Researcher: A tryptophan among other aromatic side chains marks this site on a bacterial DUF1579 domain-containing protein.

The target is: MTNNQTLEIPKVHFDNNGDLVIVASTTSSKDDFDFFQGKWSLKNRKLKSRLDNCNEWEEFESTQEMYKILNGIGNIDNFLATFDGQPFEGMSMRLFNPKTKLWSIYWADSTTGKLDPPVLGSFEDKVAHFFTKDTFNGKEILVVFRWDARNKQNPVWSQAFSDDNGDSWEWNWYMYFSKFDK

The starting minibinder, our first template, is: MEEVAKQNSPKALDGYSDEEVEEAILFELENSILGPMRAFDYLSAASPRIRKIYLKVAKEYAEEEQ

Modelled complex:
Amino acid sequence: MTNNQTLEIPKVHFDNNGDLVIVASTTSSKDDFDFFQGKWSLKNRKLKSRLDNCNEWEEFESTQEMYKILNGIGNIDNFLATFDGQPFEGMSMRLFNPKTKLWSIYWADSTTGKLDPPVLGSFEDKVAHFFTKDTFNGKEILVVFRWDARNKQNPVWSQAFSDDNGDSWEWNWYMYFSKFDK
Amino acid sequence: MEEVAKQNSPKALDGYSDEEVEEAILFELENSILGPMRAFDYLSAASPRIRKIYLKVAKEYAEEEQ
């Protein structure tokens, strides 16, 4: 667990219009999320505040179950949690584009029912980085999601923000996965 | 209004009125592209009061967008 070269966030590139350019790894494939199939328990660790040098974290638990769709070029899962006894459900759907070899990750949840625009990326050596642009408190940011699947029994998803176009990143959310045997 | 909308922590919103919190949540919904960052902040980090306000505003926002 000490080789962090593959965990480093790739350098971010922009085109002439200032739009984020995401290129798939040479080894990206439709099978890259196969490890994720099944039911999982999640331990969430999330910063209480972001982009303000916060060192206070909160923790909560969730579950999800992922299965493949579209003859294996897609997958879907549901994220289940309870806050103050009230159920919350999120949905992630992932699609593989065989021409670009990029994965697109989409989210919708029970609070709005709206499908978010995709976050784009790919796996290389069992680690994946997915990128998008967004805003936070009226300021443009970059967002990265990382899957670390080097241990397929206990993968880790994490999220980071950058408010300086990728020069520095604040890791602010971790999901630790373990198999759910119920 | 704008000062409340610049809060980096949903928990800090507990010091504001319901109306001010509603305005801050709506500002984020209108300006954020990714729902997951916003939903989890308000659901995981916030007090029960702020979560309830978030759910109300998010529902109204989604209905208006249809």

Modeller: Every structure and binding outcome here is a computer prediction, with nothing measured. Each step alters the template, the best binder so far.

Researcher: Binder R51, in helix 5, forms a salt bridge with target D84. What does R51G do?

Modeller: Predicted affinity is about the same, so the template stays. Glycine makes no steady contact and the binder sits differently, suggesting the bridge is dispensable.

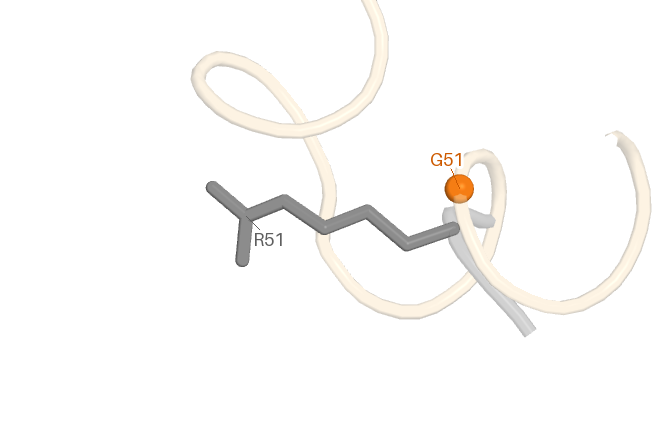
R51G, with the old binder overlaid on the new pose; close-ups show old side chains in gray, new ones in orange and any nearby target residues in blue. These views use one predicted model apiece and draw its polar contacts as dashes; the text follows the consensus of the predictions, so the two can differ.

Researcher: And A39K in helix 4, where alanine grazes target D109 and T111?

Modeller: The modelled interface holds level. Lysine forms a salt bridge with D109, but contacts lost elsewhere may offset it.

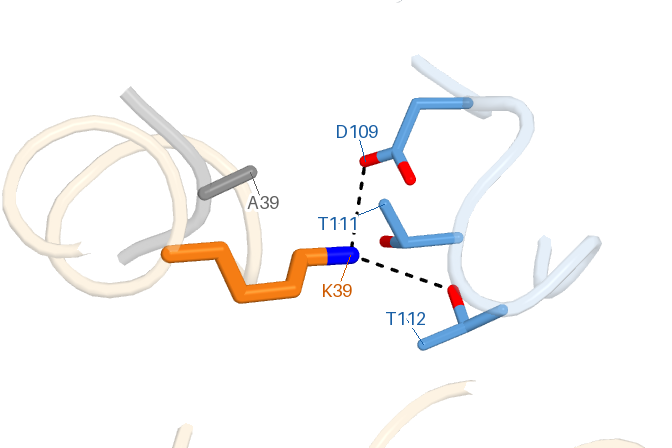
A39K beside target D109, T111 and T112.

Researcher: K6 in helix 1 only brushes target N137. What about K6Y?

Modeller: Predicted affinity hardly changes. The variant cannot be placed reliably, so its contacts offer no explanation.

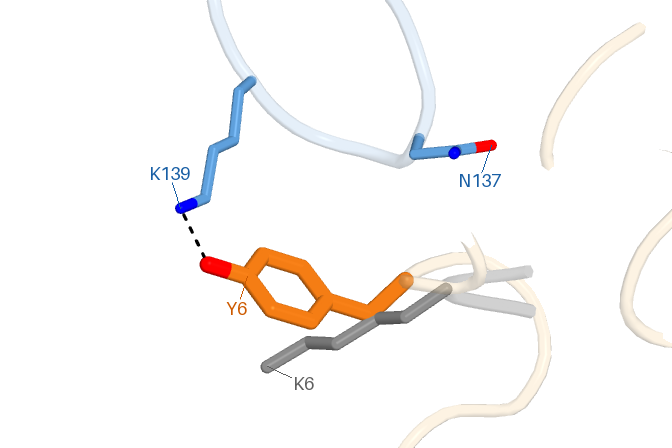
K6Y near target N137 and K139.

Researcher: K6N+L34F also changes a loop leucine lying against target T132, D134 and V143, its backbone hydrogen-bonded to D134. What follows?

Modeller: Predicted affinity stays similar. Asparagine still brushes target N137, while phenylalanine trades the leucine's contacts for target D116. Why that costs so little is unclear.

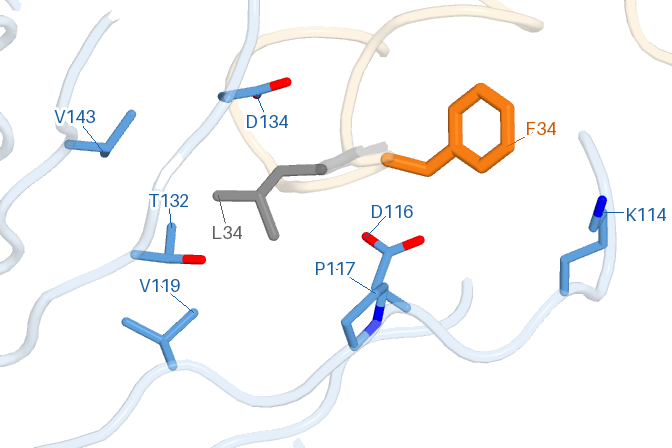
L34F among target D116, T132, D134 and V143.

Researcher: What about N31S+A45Y? Their backbones, in helices 3 and 4, hydrogen-bond to target T135 and E58 respectively.

Modeller: The modelled interface is neither better nor worse. Both bonds persist, and tyrosine adds packing against target K48 and E58 and a hydrogen bond to K48's backbone, without evident benefit.

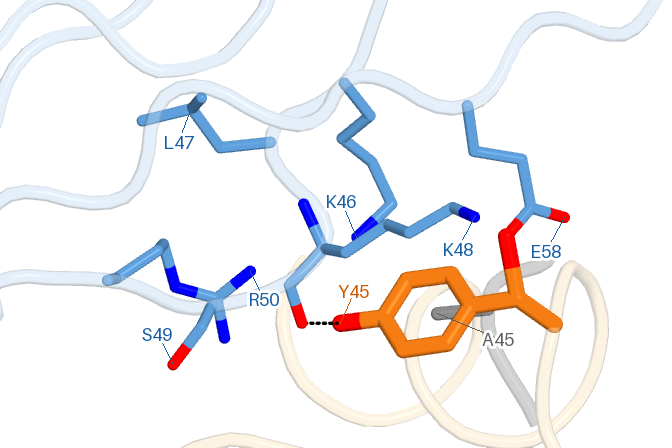
A45Y beside target K48 and E58.

Researcher: F40 in helix 4 nestles among target K46, F79, F88, W107 and W173. How does F40M fare?

Modeller: Predicted affinity increases, and F40M enters the template. Methionine keeps those aromatic partners and reaches target F60 and F83. A flexible hydrophobic chain probably fits this pocket better than a rigid ring.

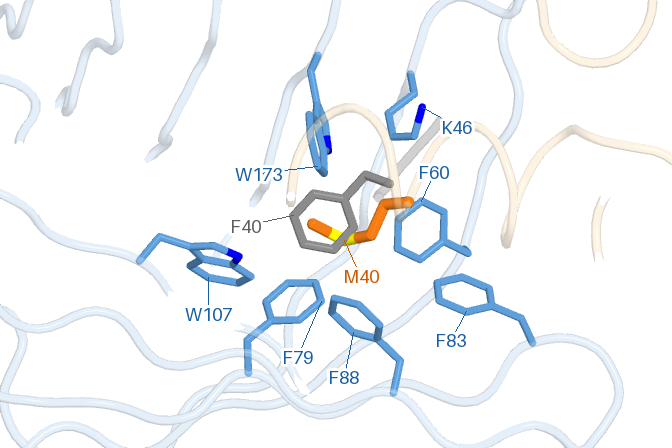
F40M among target F60, F79, F83, F88, W107 and W173.

Researcher: And R51A? The arginine rests against target D84 and pairs with its charge.

Modeller: The modelled interface improves, and R51A is kept. Alanine has no lasting target contact. It may support the helix better than glycine, though that replacement sits on a different template.

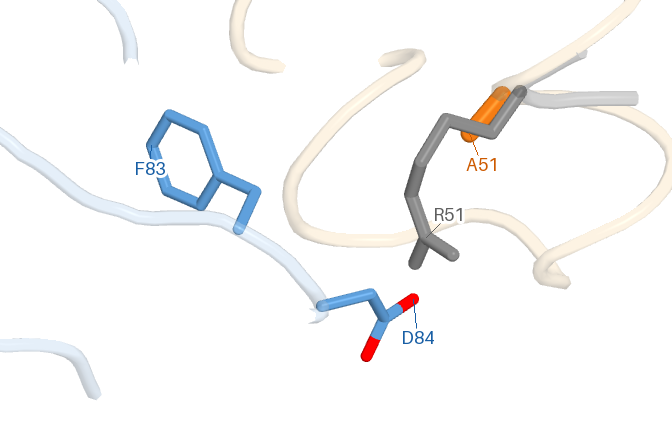
R51A near target F83 and D84.

Researcher: Loop residue I33 touches target P117 and bonds through its backbone to D134, while helix 4's M37 meets target W107, F145, W157 and W173. What does I33K+M37I do?

Modeller: Predicted affinity is essentially unchanged, so neither is kept. Lysine retains the contacts at 33 and adds packing against D134, while isoleucine at 37 reaches only W107. A gain and a loss may cancel.

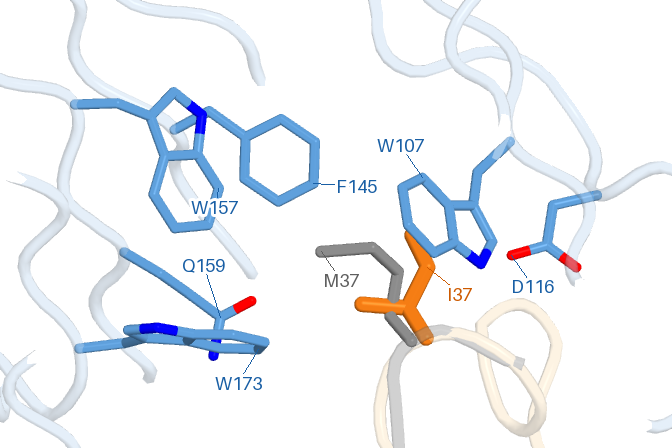
M37I with target W107, F145, W157 and W173.

Researcher: And I33K+A62G, pairing that loop replacement with one at a helix 5 alanine touching target T112?

Modeller: Predicted affinity increases, and both join the template. Lysine again lies against target P117 and D134, glycine skims target T112 and K114, and binder L55 and K59 gain contact with target T111. Helix 5 may settle better, but neither replacement can be credited alone.

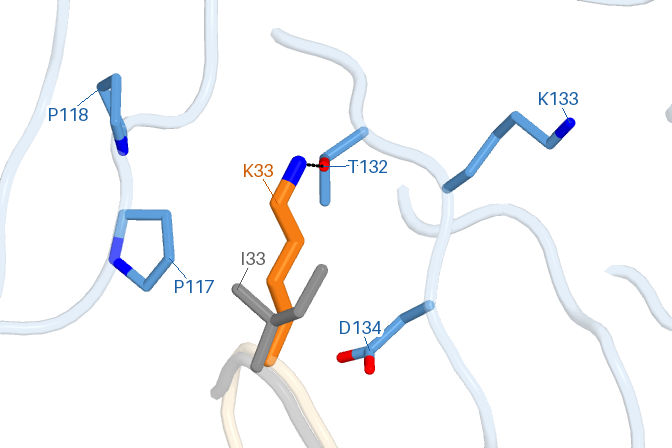
I33K beside target P117 and D134.

Researcher: L43 in helix 4 contacts target F83 and F88, and P48 in helix 5 grazes target D84. What about L43I+P48K?

Modeller: The modelled interface deteriorates. Isoleucine keeps both aromatic partners and lysine rests against D84, so the contacts don't explain the decline.

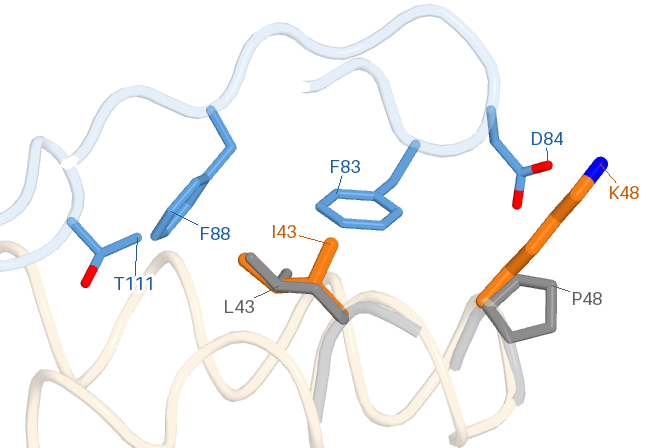
L43I+P48K with target F83, D84 and F88.

Researcher: Further along helix 5, Y61 leans on target K114 and E64 just reaches it. How does Y61S+E64Q fare?

Modeller: Predicted affinity decreases sharply, and no reliable pose emerges. Losing the ring against the lysine's hydrocarbon chain might matter, but the replacements cannot be separated.

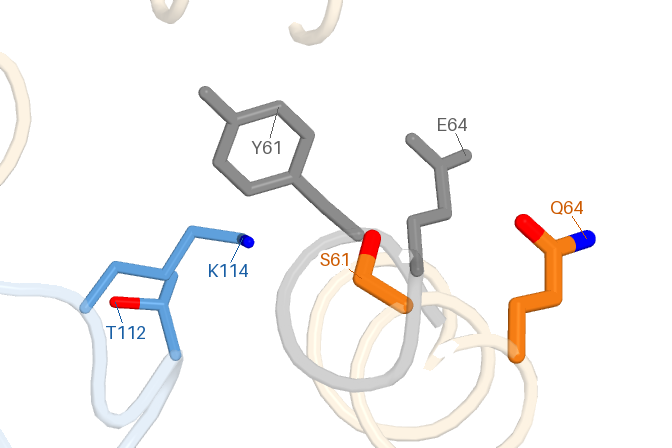
Y61S+E64Q overlaid on the earlier pose, near target T112 and K114.

Researcher: Binder A39 now touches target F88. What does A39F do?

Modeller: The modelled interface deteriorates greatly. Phenylalanine still contacts only F88. Since an earlier template tolerates flexible lysine here, the rigid ring may be what fits poorly.

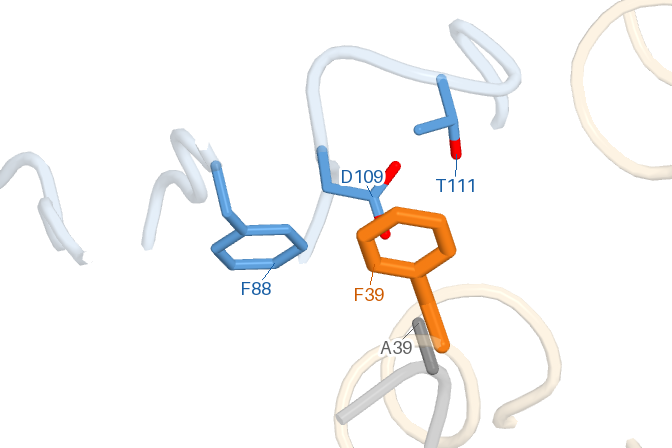
A39F beside target F88, D109 and T111.

Researcher: And N8Q+R38V? Loop residue N8 hydrogen-bonds to target N137 and the backbone of R50 and L51, and touches D52 and F136. Helix 4's R38 has no steady partner.

Modeller: There is a large decrease in predicted affinity. The pose changes, and neither new residue holds a contact. Glutamine may be too long for asparagine's bonding network, or valine may unsettle helix 4.

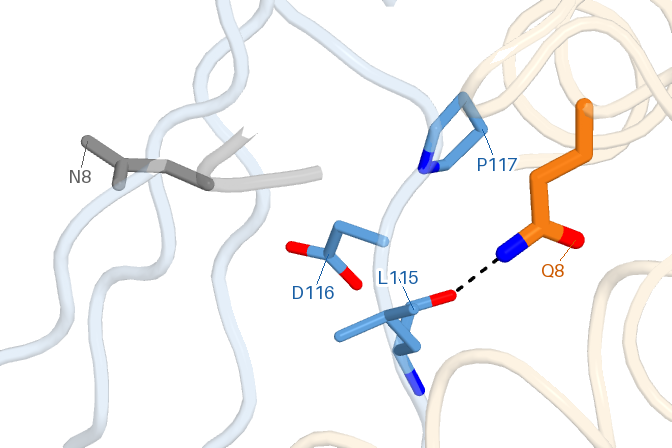
N8Q, with the old binder overlaid on the new pose, near target L115, D116 and P117.

Researcher: A58 in helix 5 sits against target T111. What about A58V?

Modeller: Predicted affinity decreases steeply. Valine touches target T111 and T112, but binder K59 loses its backbone bond to T111, and binder Y61 leaves target K114. The extra bulk probably pushes the helix away.

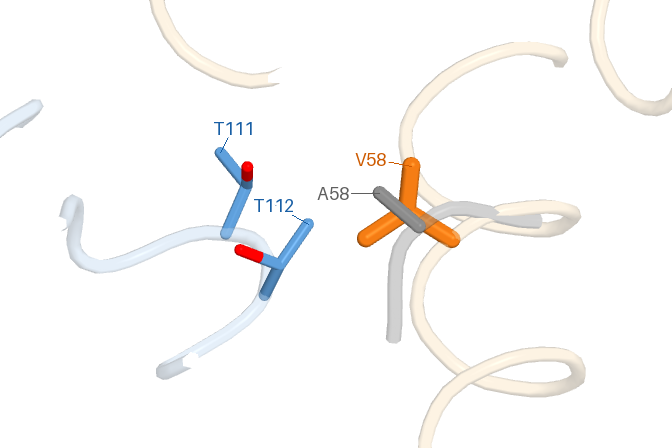
A58V against target T111 and T112.

Researcher: K11M+A58Y changes that same alanine and a helix 2 lysine without a steady partner. What happens?

Modeller: The modelled interface deteriorates. In an altered pose, methionine meets target Y106 and tyrosine finds no stable contact. That fits limited room at 58, although K11M may contribute.

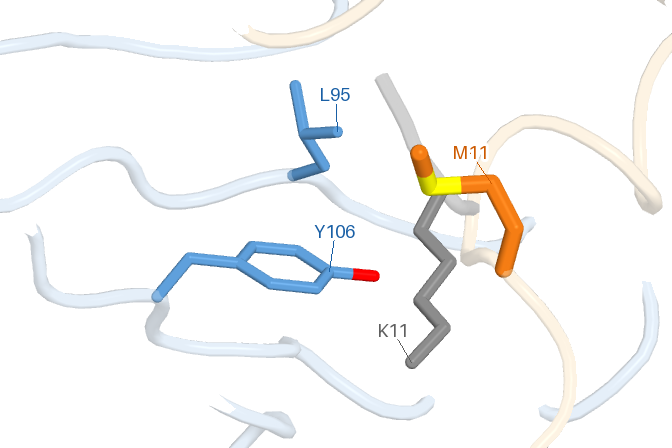
K11M, with the old binder overlaid on the new pose, near target L95 and Y106.

Researcher: E28 in helix 3 hydrogen-bonds to the backbone of target N137. What does E28S do?

Modeller: Predicted affinity decreases greatly, and the binder's placement becomes uncertain. Serine may be too short for that bond or may weaken the helix, but the cause is unresolved.

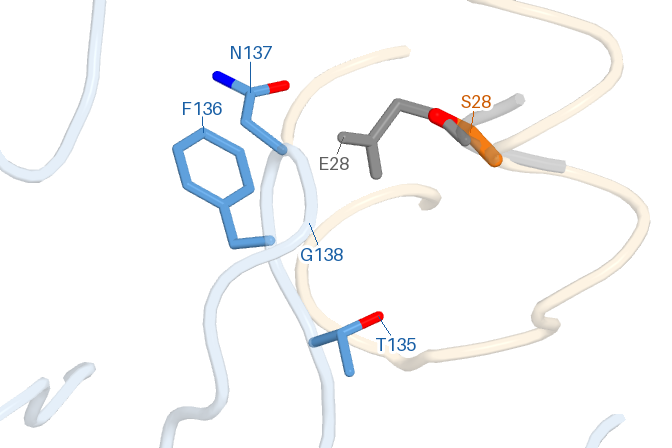
E28S overlaid on the earlier pose, near target T135, F136, N137 and G138.

Researcher: In helix 4, P36 skims target W107 and D116, and A45's backbone bonds to target E58. How does P36M+A45S fare?

Modeller: The modelled interface improves, and both are kept. Methionine reaches target W107, F145, W157 and W173, while serine keeps the backbone bond and adds hydrogen bonds to target K46 and E58. Either the hydrophobic filling or the polar bonding could be responsible. Binder E28 loses its bond to target N137, so that bond appears inessential here.

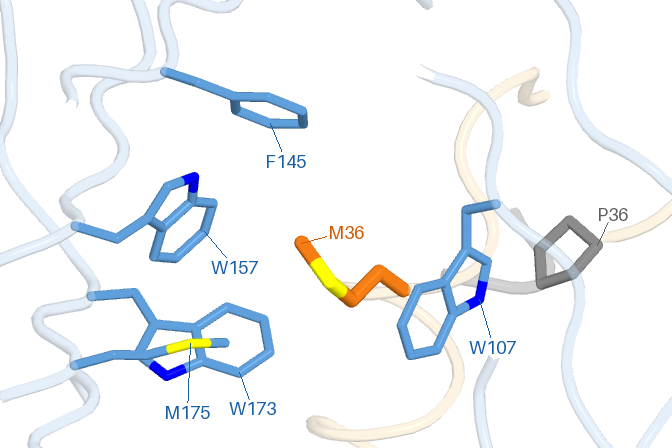
P36M, with the old binder overlaid on the new pose, among target W107, F145, W157 and W173.

Researcher: Which design is best overall?

Modeller: The one carrying I33K+P36M+F40M+A45S+R51A+A62G, with a confidently modelled interface and a large increase in predicted affinity over the start.

Its sequence is: MEEVAKQNSPKALDGYSDEEVEEAILFELENSKLGMMRAMDYLSSASPRIAKIYLKVAKEYGEEEQ

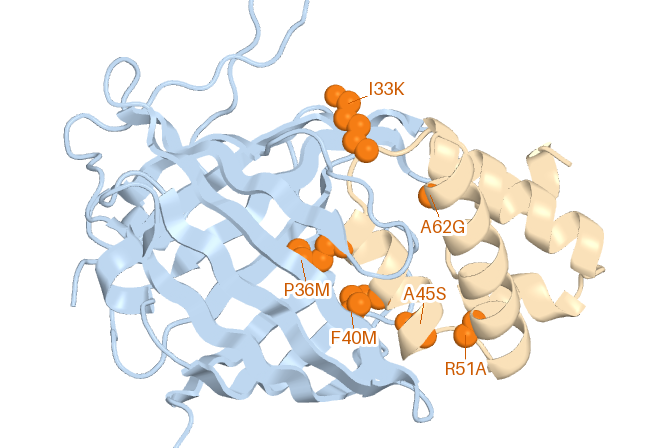
The final complex, with the target pale blue, the binder pale orange and side chains that differ from the start as orange spheres.

Researcher: What does this target want from a binder?

Modeller: The predictions favor a helix laying flexible hydrophobic side chains on the target's aromatic strands: methionines at binder positions 36, 37 and 40, with leucine at 43. Among these, only M40 has a gain shown in isolation. Alongside, they favor polar groups, with binder D41 pairing with target K46 and R50, and serines at 44 and 45 bonding to target E58.

Around that core, the binder's backbone at 33 and 34 holds target D134, binder N8 bonds to target R50, and helix 5 lies along target T111 to K114, with a small alanine at 58 and tyrosine at 61. Alanine is also favored at binder position 51, despite giving up a salt bridge.

The predictions disfavor phenylalanine at 39, added bulk at 58 and serine at 28, as well as the pairs L43I+P48K, Y61S+E64Q and N8Q+R38V, whose individual effects remain unknown.